Biochemist: The target is a DUF1127 domain-containing protein from Alphaproteobacteria, possibly just one domain of it, and the binder is a nanobody.

Target sequence: MTVRTETFFAGTSLGERIASFRAELAVKAAKRRVYNQTLSELQSLSSRDLNDLGMSRSMIKSVAYEAAYGK

Starting nanobody: QVQLQESGGGLVQPGGSLRLSCAASGRTGSVINMSWFRQAPGKEREFVAVAFAVSGFTFYADSVQGRFTVSRDDAKNTVYLQMNSLKPEDTAVYYCAILIRDSSGNNYRYWGQGTQVTVSS

Predicted complex (target, then binder):
Amino acid sequence: MTVRTETFFAGTSLGERIASFRAELAVKAAKRRVYNQTLSELQSLSSRDLNDLGMSRSMIKSVAYEAAYGK
Amino acid sequence: QVQLQESGGGLVQPGGSLRLSCAASGRTGSVINMSWFRQAPGKEREFVAVAFAVSGFTFYADSVQGRFTVSRDDAKNTVYLQMNSLKPEDTAVYYCAILIRDSSGNNYRYWGQGTQVTVSS
């Protein structure tokens, strides 16, 4: 059984740690939104439209991932 | 119905730069993307770059990656292609294209007339 204890850094209040965590969640949510938007746009294209752009349908997830999260 | 007007083509020396513009007019309601293609004499038309309207996602052909930059001005329904470090193999007629979704969910693509880019000493 693992007992979890909260750890506080010296000089950092609980309020500051909560605000930092919320900021991290907001960044993660924004990146996921970019991924989903990009993927949805690519999924809406015909295979011909994708091929015209030099893409295959098998590539669109990796392309959307790079758009959202970088290389 | 949508009309596309390209501009900015011309003659430039190797290593030079040009900026192409393409303005869309008419019923451009739900724009999906705007893109650039090119066709050199005796070759098939090839993809160059695309900018997606909603996400702002951009994508490039390998041959121009790092040298060309596509961008859009949503207020003007205009797409740009900044071409840097131009090479003789970039010589082609450059075509603008727009992909639009109508109210029934069907996609339609419209093409410009093209603008000539010549890279030569």

What does the site look like?

Structural biologist: It is mostly helical. The target offers a hydrophobic patch of Leu42, Leu45, Leu53, Met55, Val63 and Ala67, along with polar Gln37, Thr38 and Ser44 and acidic Glu41, Asp49 and Asp52. Numbering is sequential along each chain, not an antibody scheme. All the structures and binding outcomes here are computed, and none is measured.

Biochemist: With the starting design as the baseline, take F57L. The binder's Phe57, in CDR2, rests on the target's Thr38, Met55, Val63 and Ala67.

Structural biologist: Computed binding goes down sharply, and the variant has no reliable pose. Leucine is still hydrophobic, but with this version of the loop it may not replace the ring's broad contact.

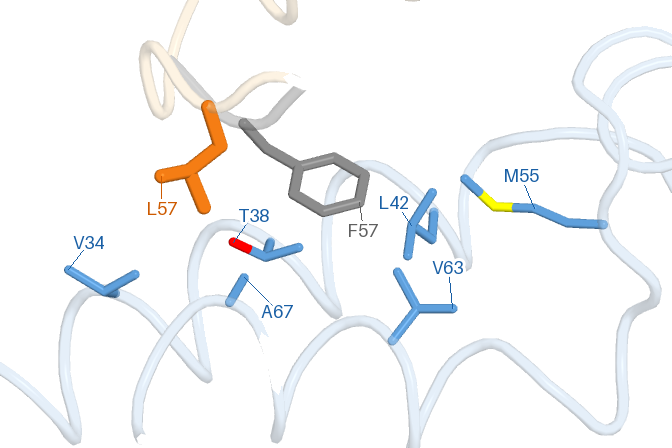
F57L near target Thr38, Met55, Val63 and Ala67, with the old side chain gray, the new one orange and target residues blue. The close-ups each come from a single predicted structure, whose polar contacts are dashed; some don't hold up in repeat predictions, and the text doesn't count them.

Biochemist: The binder's Ser55, also in CDR2, hydrogen-bonds to target Glu41, including through the backbone. What does S55R do?

Structural biologist: It is predicted to weaken binding greatly, leaving no trustworthy placement. Arginine complements glutamate in charge, but probably cannot reproduce serine's short-range hydrogen bonding.

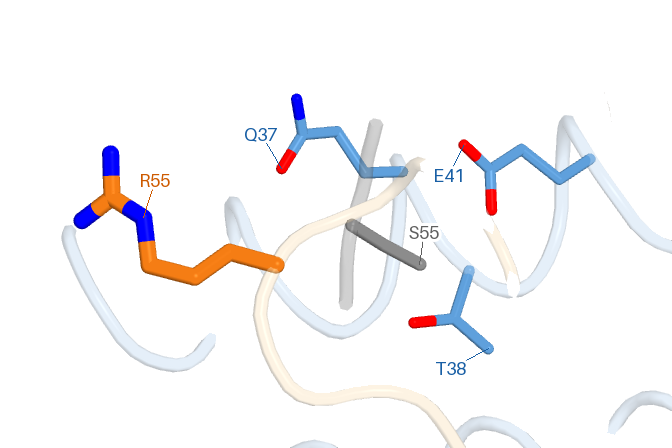
S55R, overlaid on the baseline pose, with target Gln37, Thr38 and Glu41.

Biochemist: In CDR3, the binder's Arg101 hydrogen-bonds to target Ser44. How about R101K?

Structural biologist: That is predicted to be neutral. Lys101 has no persistent contact with the target, which suggests that the bond to Ser44 contributes little. The baseline keeps arginine.

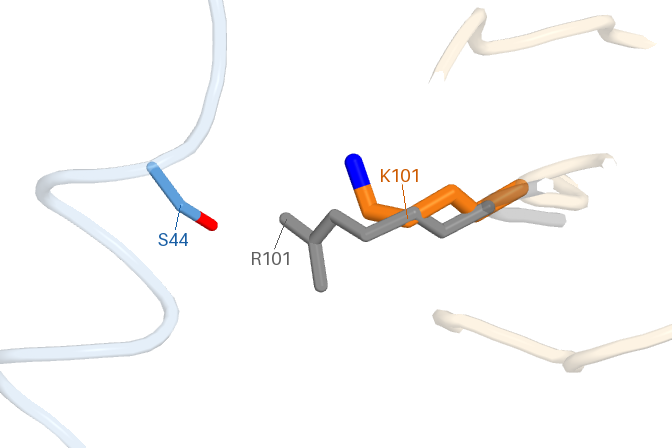
R101K beside target Ser44.

Biochemist: Consider I32G+F52A+R109T. The binder's Ile32 grazes target Leu45, Phe52 lies against Glu41, Leu42, Leu45 and Leu53, and Arg109 forms salt bridges with Asp49 and Asp52.

Structural biologist: The combination is predicted to be severely damaging, and no convincing complex emerges. It removes a central aromatic ring and a positive charge, and glycine may loosen CDR1. Any of these could be responsible.

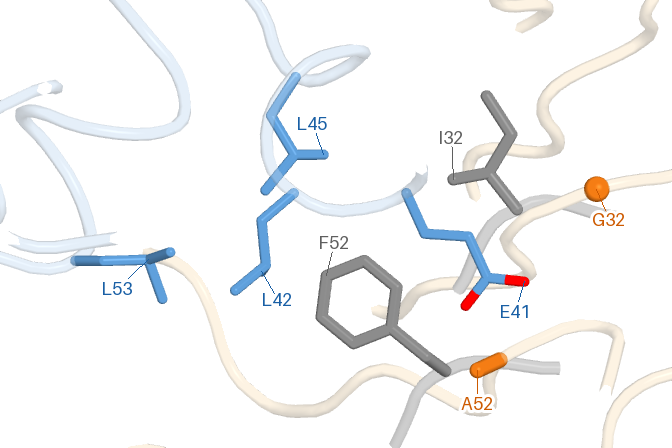
F52A and I32G with target Glu41, Leu42, Leu45 and Leu53.

Biochemist: And F52L+F59M? That changes the same Phe52 along with the binder's Phe59, which sits on target Met55.

Structural biologist: Computed binding goes down, and the pose is too uncertain to read contacts from. Both replacements are hydrophobic, so flat ring shape may matter at one or both positions.

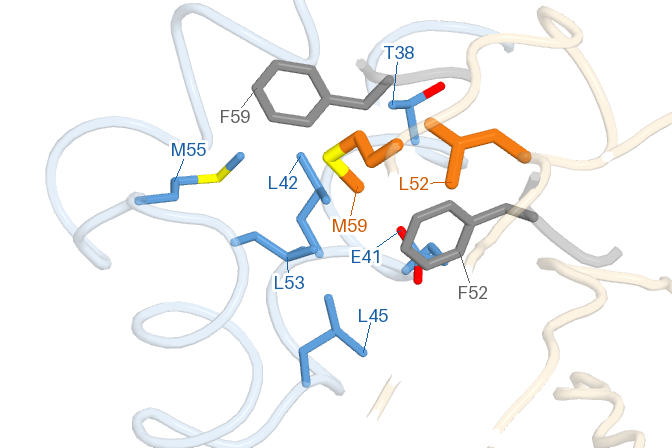
F52L and F59M with target Glu41, Leu42, Leu45, Leu53 and Met55.

Biochemist: What about S55E, at the binder serine that bonds to target Glu41?

Structural biologist: It is predicted to destabilize the complex badly, with no dependable pose. Repulsion from Glu41 is plausible, but arginine also fares poorly, so excess length or the missing hydroxyl is a likelier common cause.

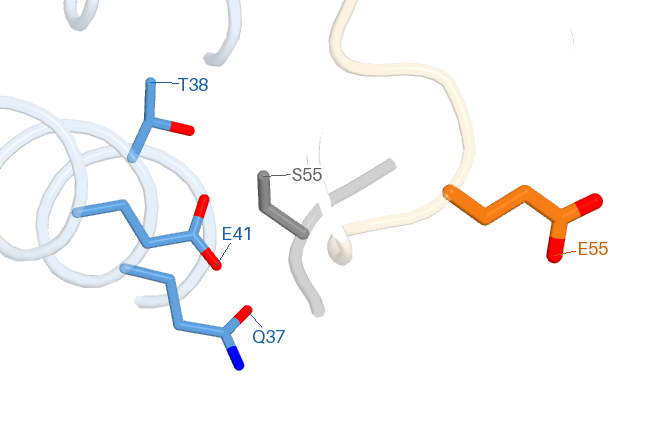
S55E, overlaid on the baseline pose, with target Gln37, Thr38 and Glu41.

Biochemist: Now V54N+F57L. The binder's Val54 only brushes target Gln37 and Glu41, while Phe57 covers Thr38, Met55, Val63 and Ala67.

Structural biologist: The pair is predicted to be beneficial and becomes the baseline. Asn54 makes a backbone hydrogen bond to target Glu41, and Leu57 settles against Thr38, Leu42 and Val63. Since F57L alone is predicted to be damaging, V54N changes the picture, perhaps by letting the loop sit so that leucine fits. V54N is not tested alone, so leucine's own contribution is unclear.

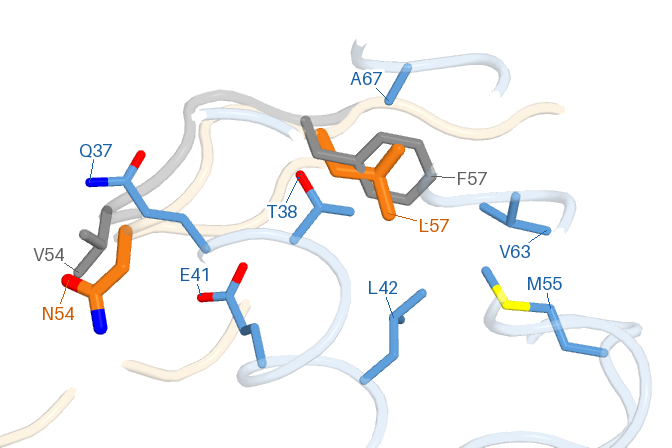
V54N and F57L with target Gln37, Thr38, Glu41, Leu42 and Val63.

Biochemist: The binder's Met34, in CDR1, has no regular contact with the target. What happens with M34S?

Structural biologist: It is predicted to be deleterious. Ser34 makes no steady contact either, so the interface offers no explanation. This methionine usually points into a nanobody's core and may support the loops from beneath.

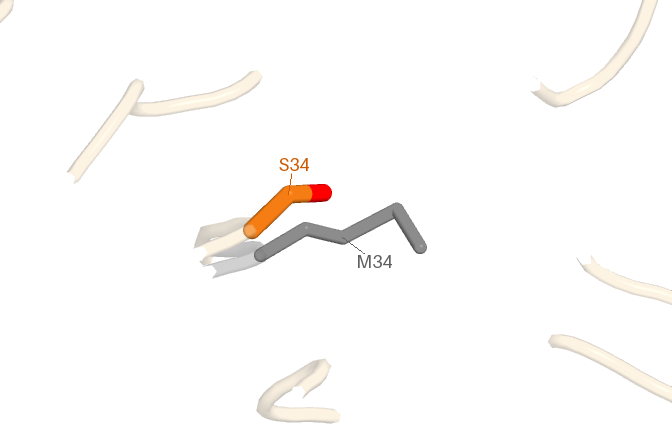
M34S, with no target residue close enough to be drawn.

Biochemist: Its neighbor Asn33 lightly touches target Leu45 and Leu53. How does N33Y fare?

Structural biologist: Computed binding goes up, and Tyr33 joins the baseline. Its ring packs against target Leu53, probably covering that hydrophobic side chain better than a small amide can. The gain comes even though the binder loses Asn54's backbone bond to Glu41 and Arg109's salt bridge to Asp49.

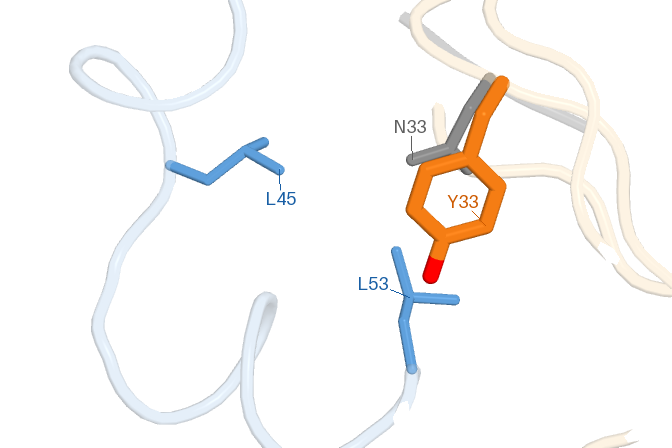
N33Y with target Leu45 and Leu53.

Biochemist: Take N54Y+F59Y+R109K. In this baseline, the binder's Asn54 has a backbone hydrogen bond to target Gln37, Phe59 contacts Met55 and Val63, and Arg109 lies against Asp52 in a salt bridge.

Structural biologist: Together they are predicted to strengthen binding, and all three are carried forward. Tyr54 lies on target Gln37 and Glu41, with a backbone hydrogen bond to Glu41. Tyr59 retains Met55 and Val63, and Lys109 keeps the bridge to Asp52, while the binder's Ser55 stops packing against Gln37. Tyr54's added surface could explain the gain, but no mutation is isolated.

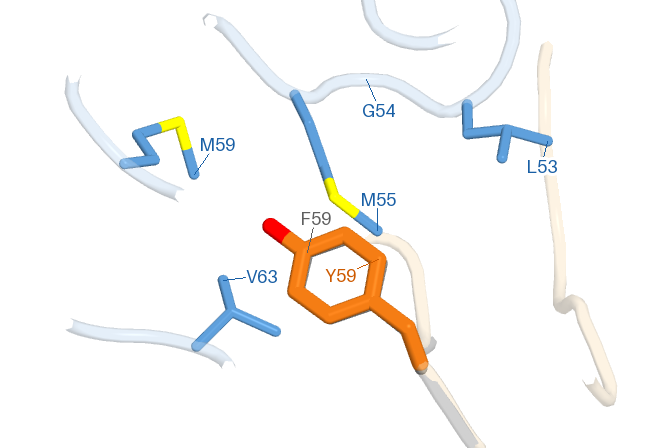
F59Y with target Leu53, Gly54, Met55, Met59 and Val63.

Biochemist: What of Y33N+K109E? The binder's Tyr33 rests on target Leu53, and Lys109 pairs with Asp52.

Structural biologist: This variant is predicted to destabilize the complex. Asn33 hardly reaches Leu53, Glu109 has no stable contact, and the binder's framework Phe37 loses its contact with Asp52. Undoing the favorable N33Y probably costs something, and an acid facing Asp52 may add to it.

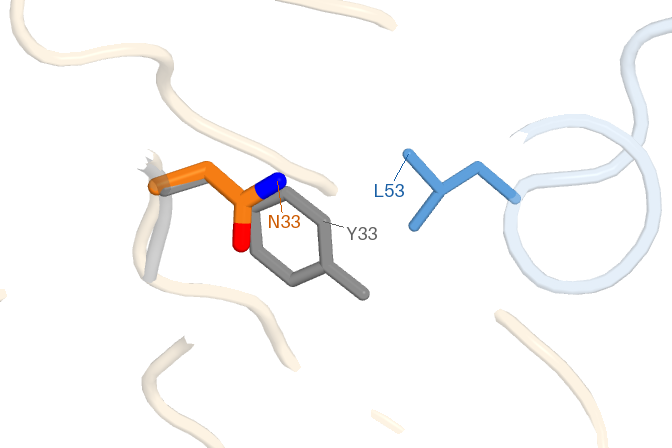
Y33N beside target Leu53.

Biochemist: The binder's Leu57 sits against target Thr38, Leu42 and Val63. What comes of L57Y?

Structural biologist: Computed binding goes down steeply. Tyr57 contacts target Val63, Glu66 and Ala67 and hydrogen-bonds to Glu66, but the binder's Phe52 loses Glu41, Leu45 and Leu53. Phenylalanine fits at 57 in the starting design, so a ring is not inherently excluded. Here tyrosine seems to shift the loop, trading central packing for a peripheral bond.

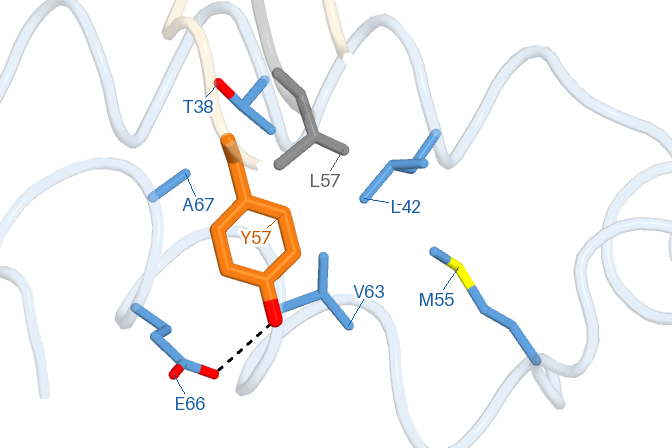
L57Y with target Thr38, Leu42, Val63, Glu66 and Ala67.

Biochemist: And S55A? The binder's Ser55 currently touches target Thr38 as well as hydrogen-bonding to Glu41.

Structural biologist: It is predicted to be highly deleterious. Ala55 just skims Thr38, and its bonds to Glu41 are gone. The binder's Phe52 also loses contact with Glu41, as does Tyr54's backbone hydrogen bond. Alanine is small, so bulk cannot explain all three substitutions at 55. The hydroxyl likely holds this stretch of CDR2 on Glu41.

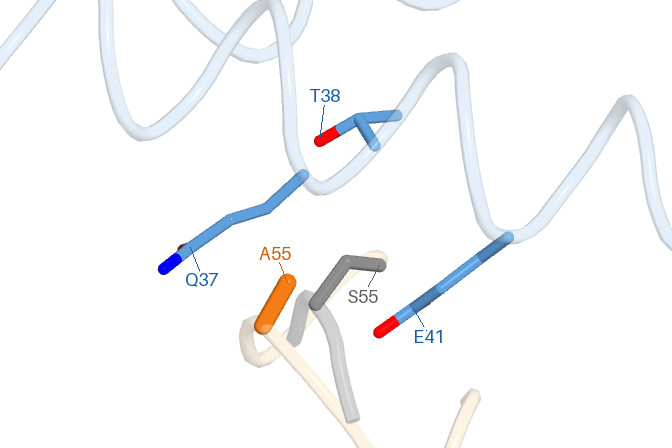
S55A with target Gln37, Thr38 and Glu41.

Biochemist: How about Y59H, where the binder's tyrosine covers target Met55 and Val63?

Structural biologist: The mutation is predicted to weaken binding. His59 keeps Met55 but loses Val63, although the binder's Phe52 picks up Met55. A smaller, more polar ring probably covers this hydrophobic surface less well.

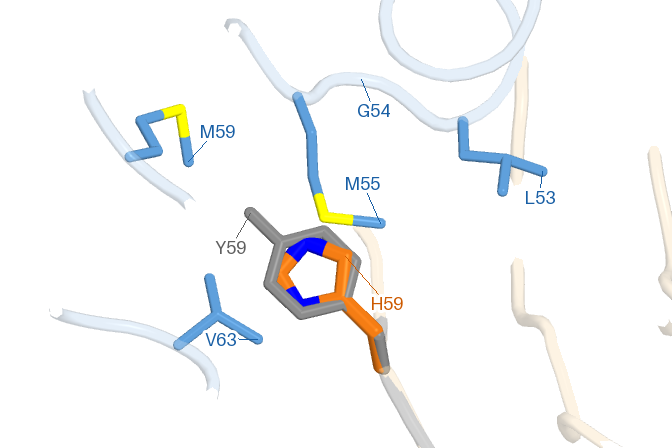
Y59H with target Leu53, Gly54, Met55, Met59 and Val63.

Biochemist: Consider Y33F+F52Y+A53Y. The binder's Tyr33 contacts target Leu53, Phe52 spans Glu41, Leu42, Leu45 and Leu53, and Ala53 just meets Glu41.

Structural biologist: The set is predicted to be very damaging, and no credible pose results. A hydroxyl at 52 could be buried among leucines, or a ring at 53 could crowd the loop. Neither effect can be separated from the loss of Tyr33's hydroxyl.

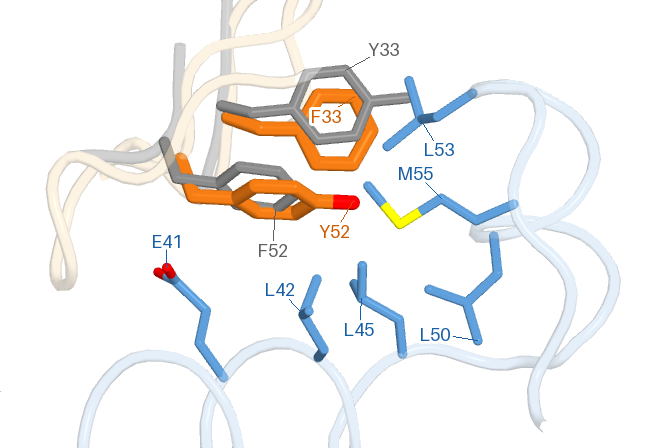
F52Y and Y33F, overlaid on the baseline pose, with target Glu41, Leu42, Leu45 and Leu53.

Biochemist: What does L57I do to the binder leucine lying on target Thr38, Leu42 and Val63?

Structural biologist: Computed binding goes down a long way. Ile57 touches target Thr38 and Ala67 but not Leu42 or Val63, while the binder's Phe52 gains Met55. Isoleucine is the same size as leucine but branches nearer the backbone, so shape is the likely cause.

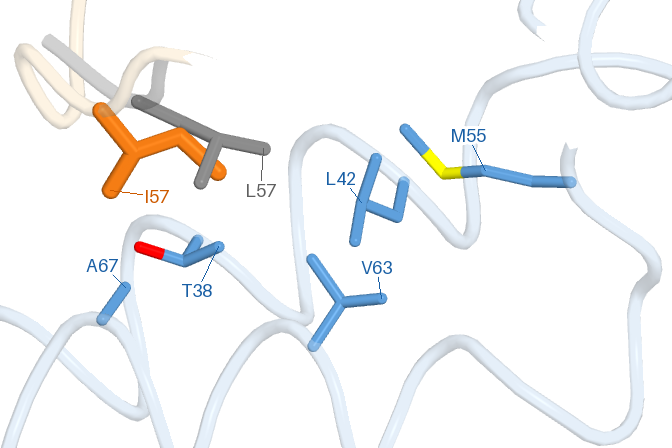
L57I with target Thr38, Leu42, Met55, Val63 and Ala67.

Biochemist: Which design is best overall?

Structural biologist: The one carrying N33Y+V54Y+F57L+F59Y+R109K relative to the start. It is predicted to bind far more strongly than the starting nanobody, with moderate confidence in the modelled interface.

Final sequence: QVQLQESGGGLVQPGGSLRLSCAASGRTGSVIYMSWFRQAPGKEREFVAVAFAYSGLTYYADSVQGRFTVSRDDAKNTVYLQMNSLKPEDTAVYYCAILIRDSSGNNYKYWGQGTQVTVSS

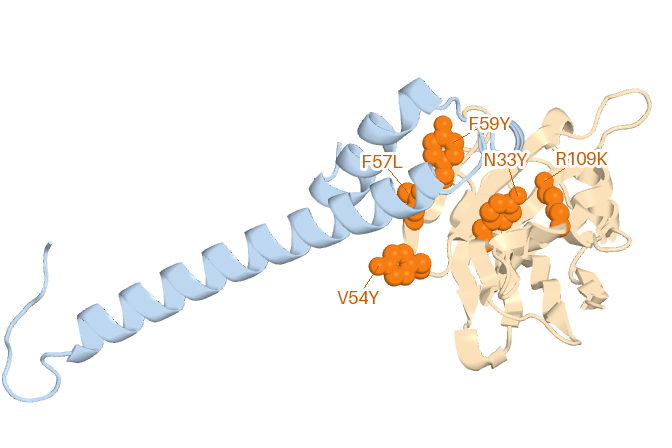
The whole final complex, with the target pale blue, the binder pale orange and side chains that differ from the start as orange spheres.

Biochemist: So what does this target want from a binder?

Structural biologist: The predictions favor close hydrophobic packing, anchored mainly by CDR2. The binder's Phe52 lies on the target's leucines, although it is never changed alone. Tyr33, Phe47 and Val50 gather around target Leu53, and a large ring at binder position 59 covers Met55 and Val63. Leucine suits position 57, reaching target Thr38, Leu42 and Val63, but apparently only once Val54 is replaced.

For the polar contacts, they favor the binder's Ser55 bonded to target Glu41, with Tyr54 alongside. A positive side chain at binder position 109 pairs with target Asp52, which Phe37 also touches, and Asn107 hydrogen-bonds to target Asp49. Binder position 101 accepts arginine or lysine.

They argue against arginine, glutamate or alanine at binder position 55, tyrosine or isoleucine at 57, histidine at 59 and serine at 34. Replacing Phe52 or removing the positive charge at 109 also looks risky, though that evidence comes only from combined mutations.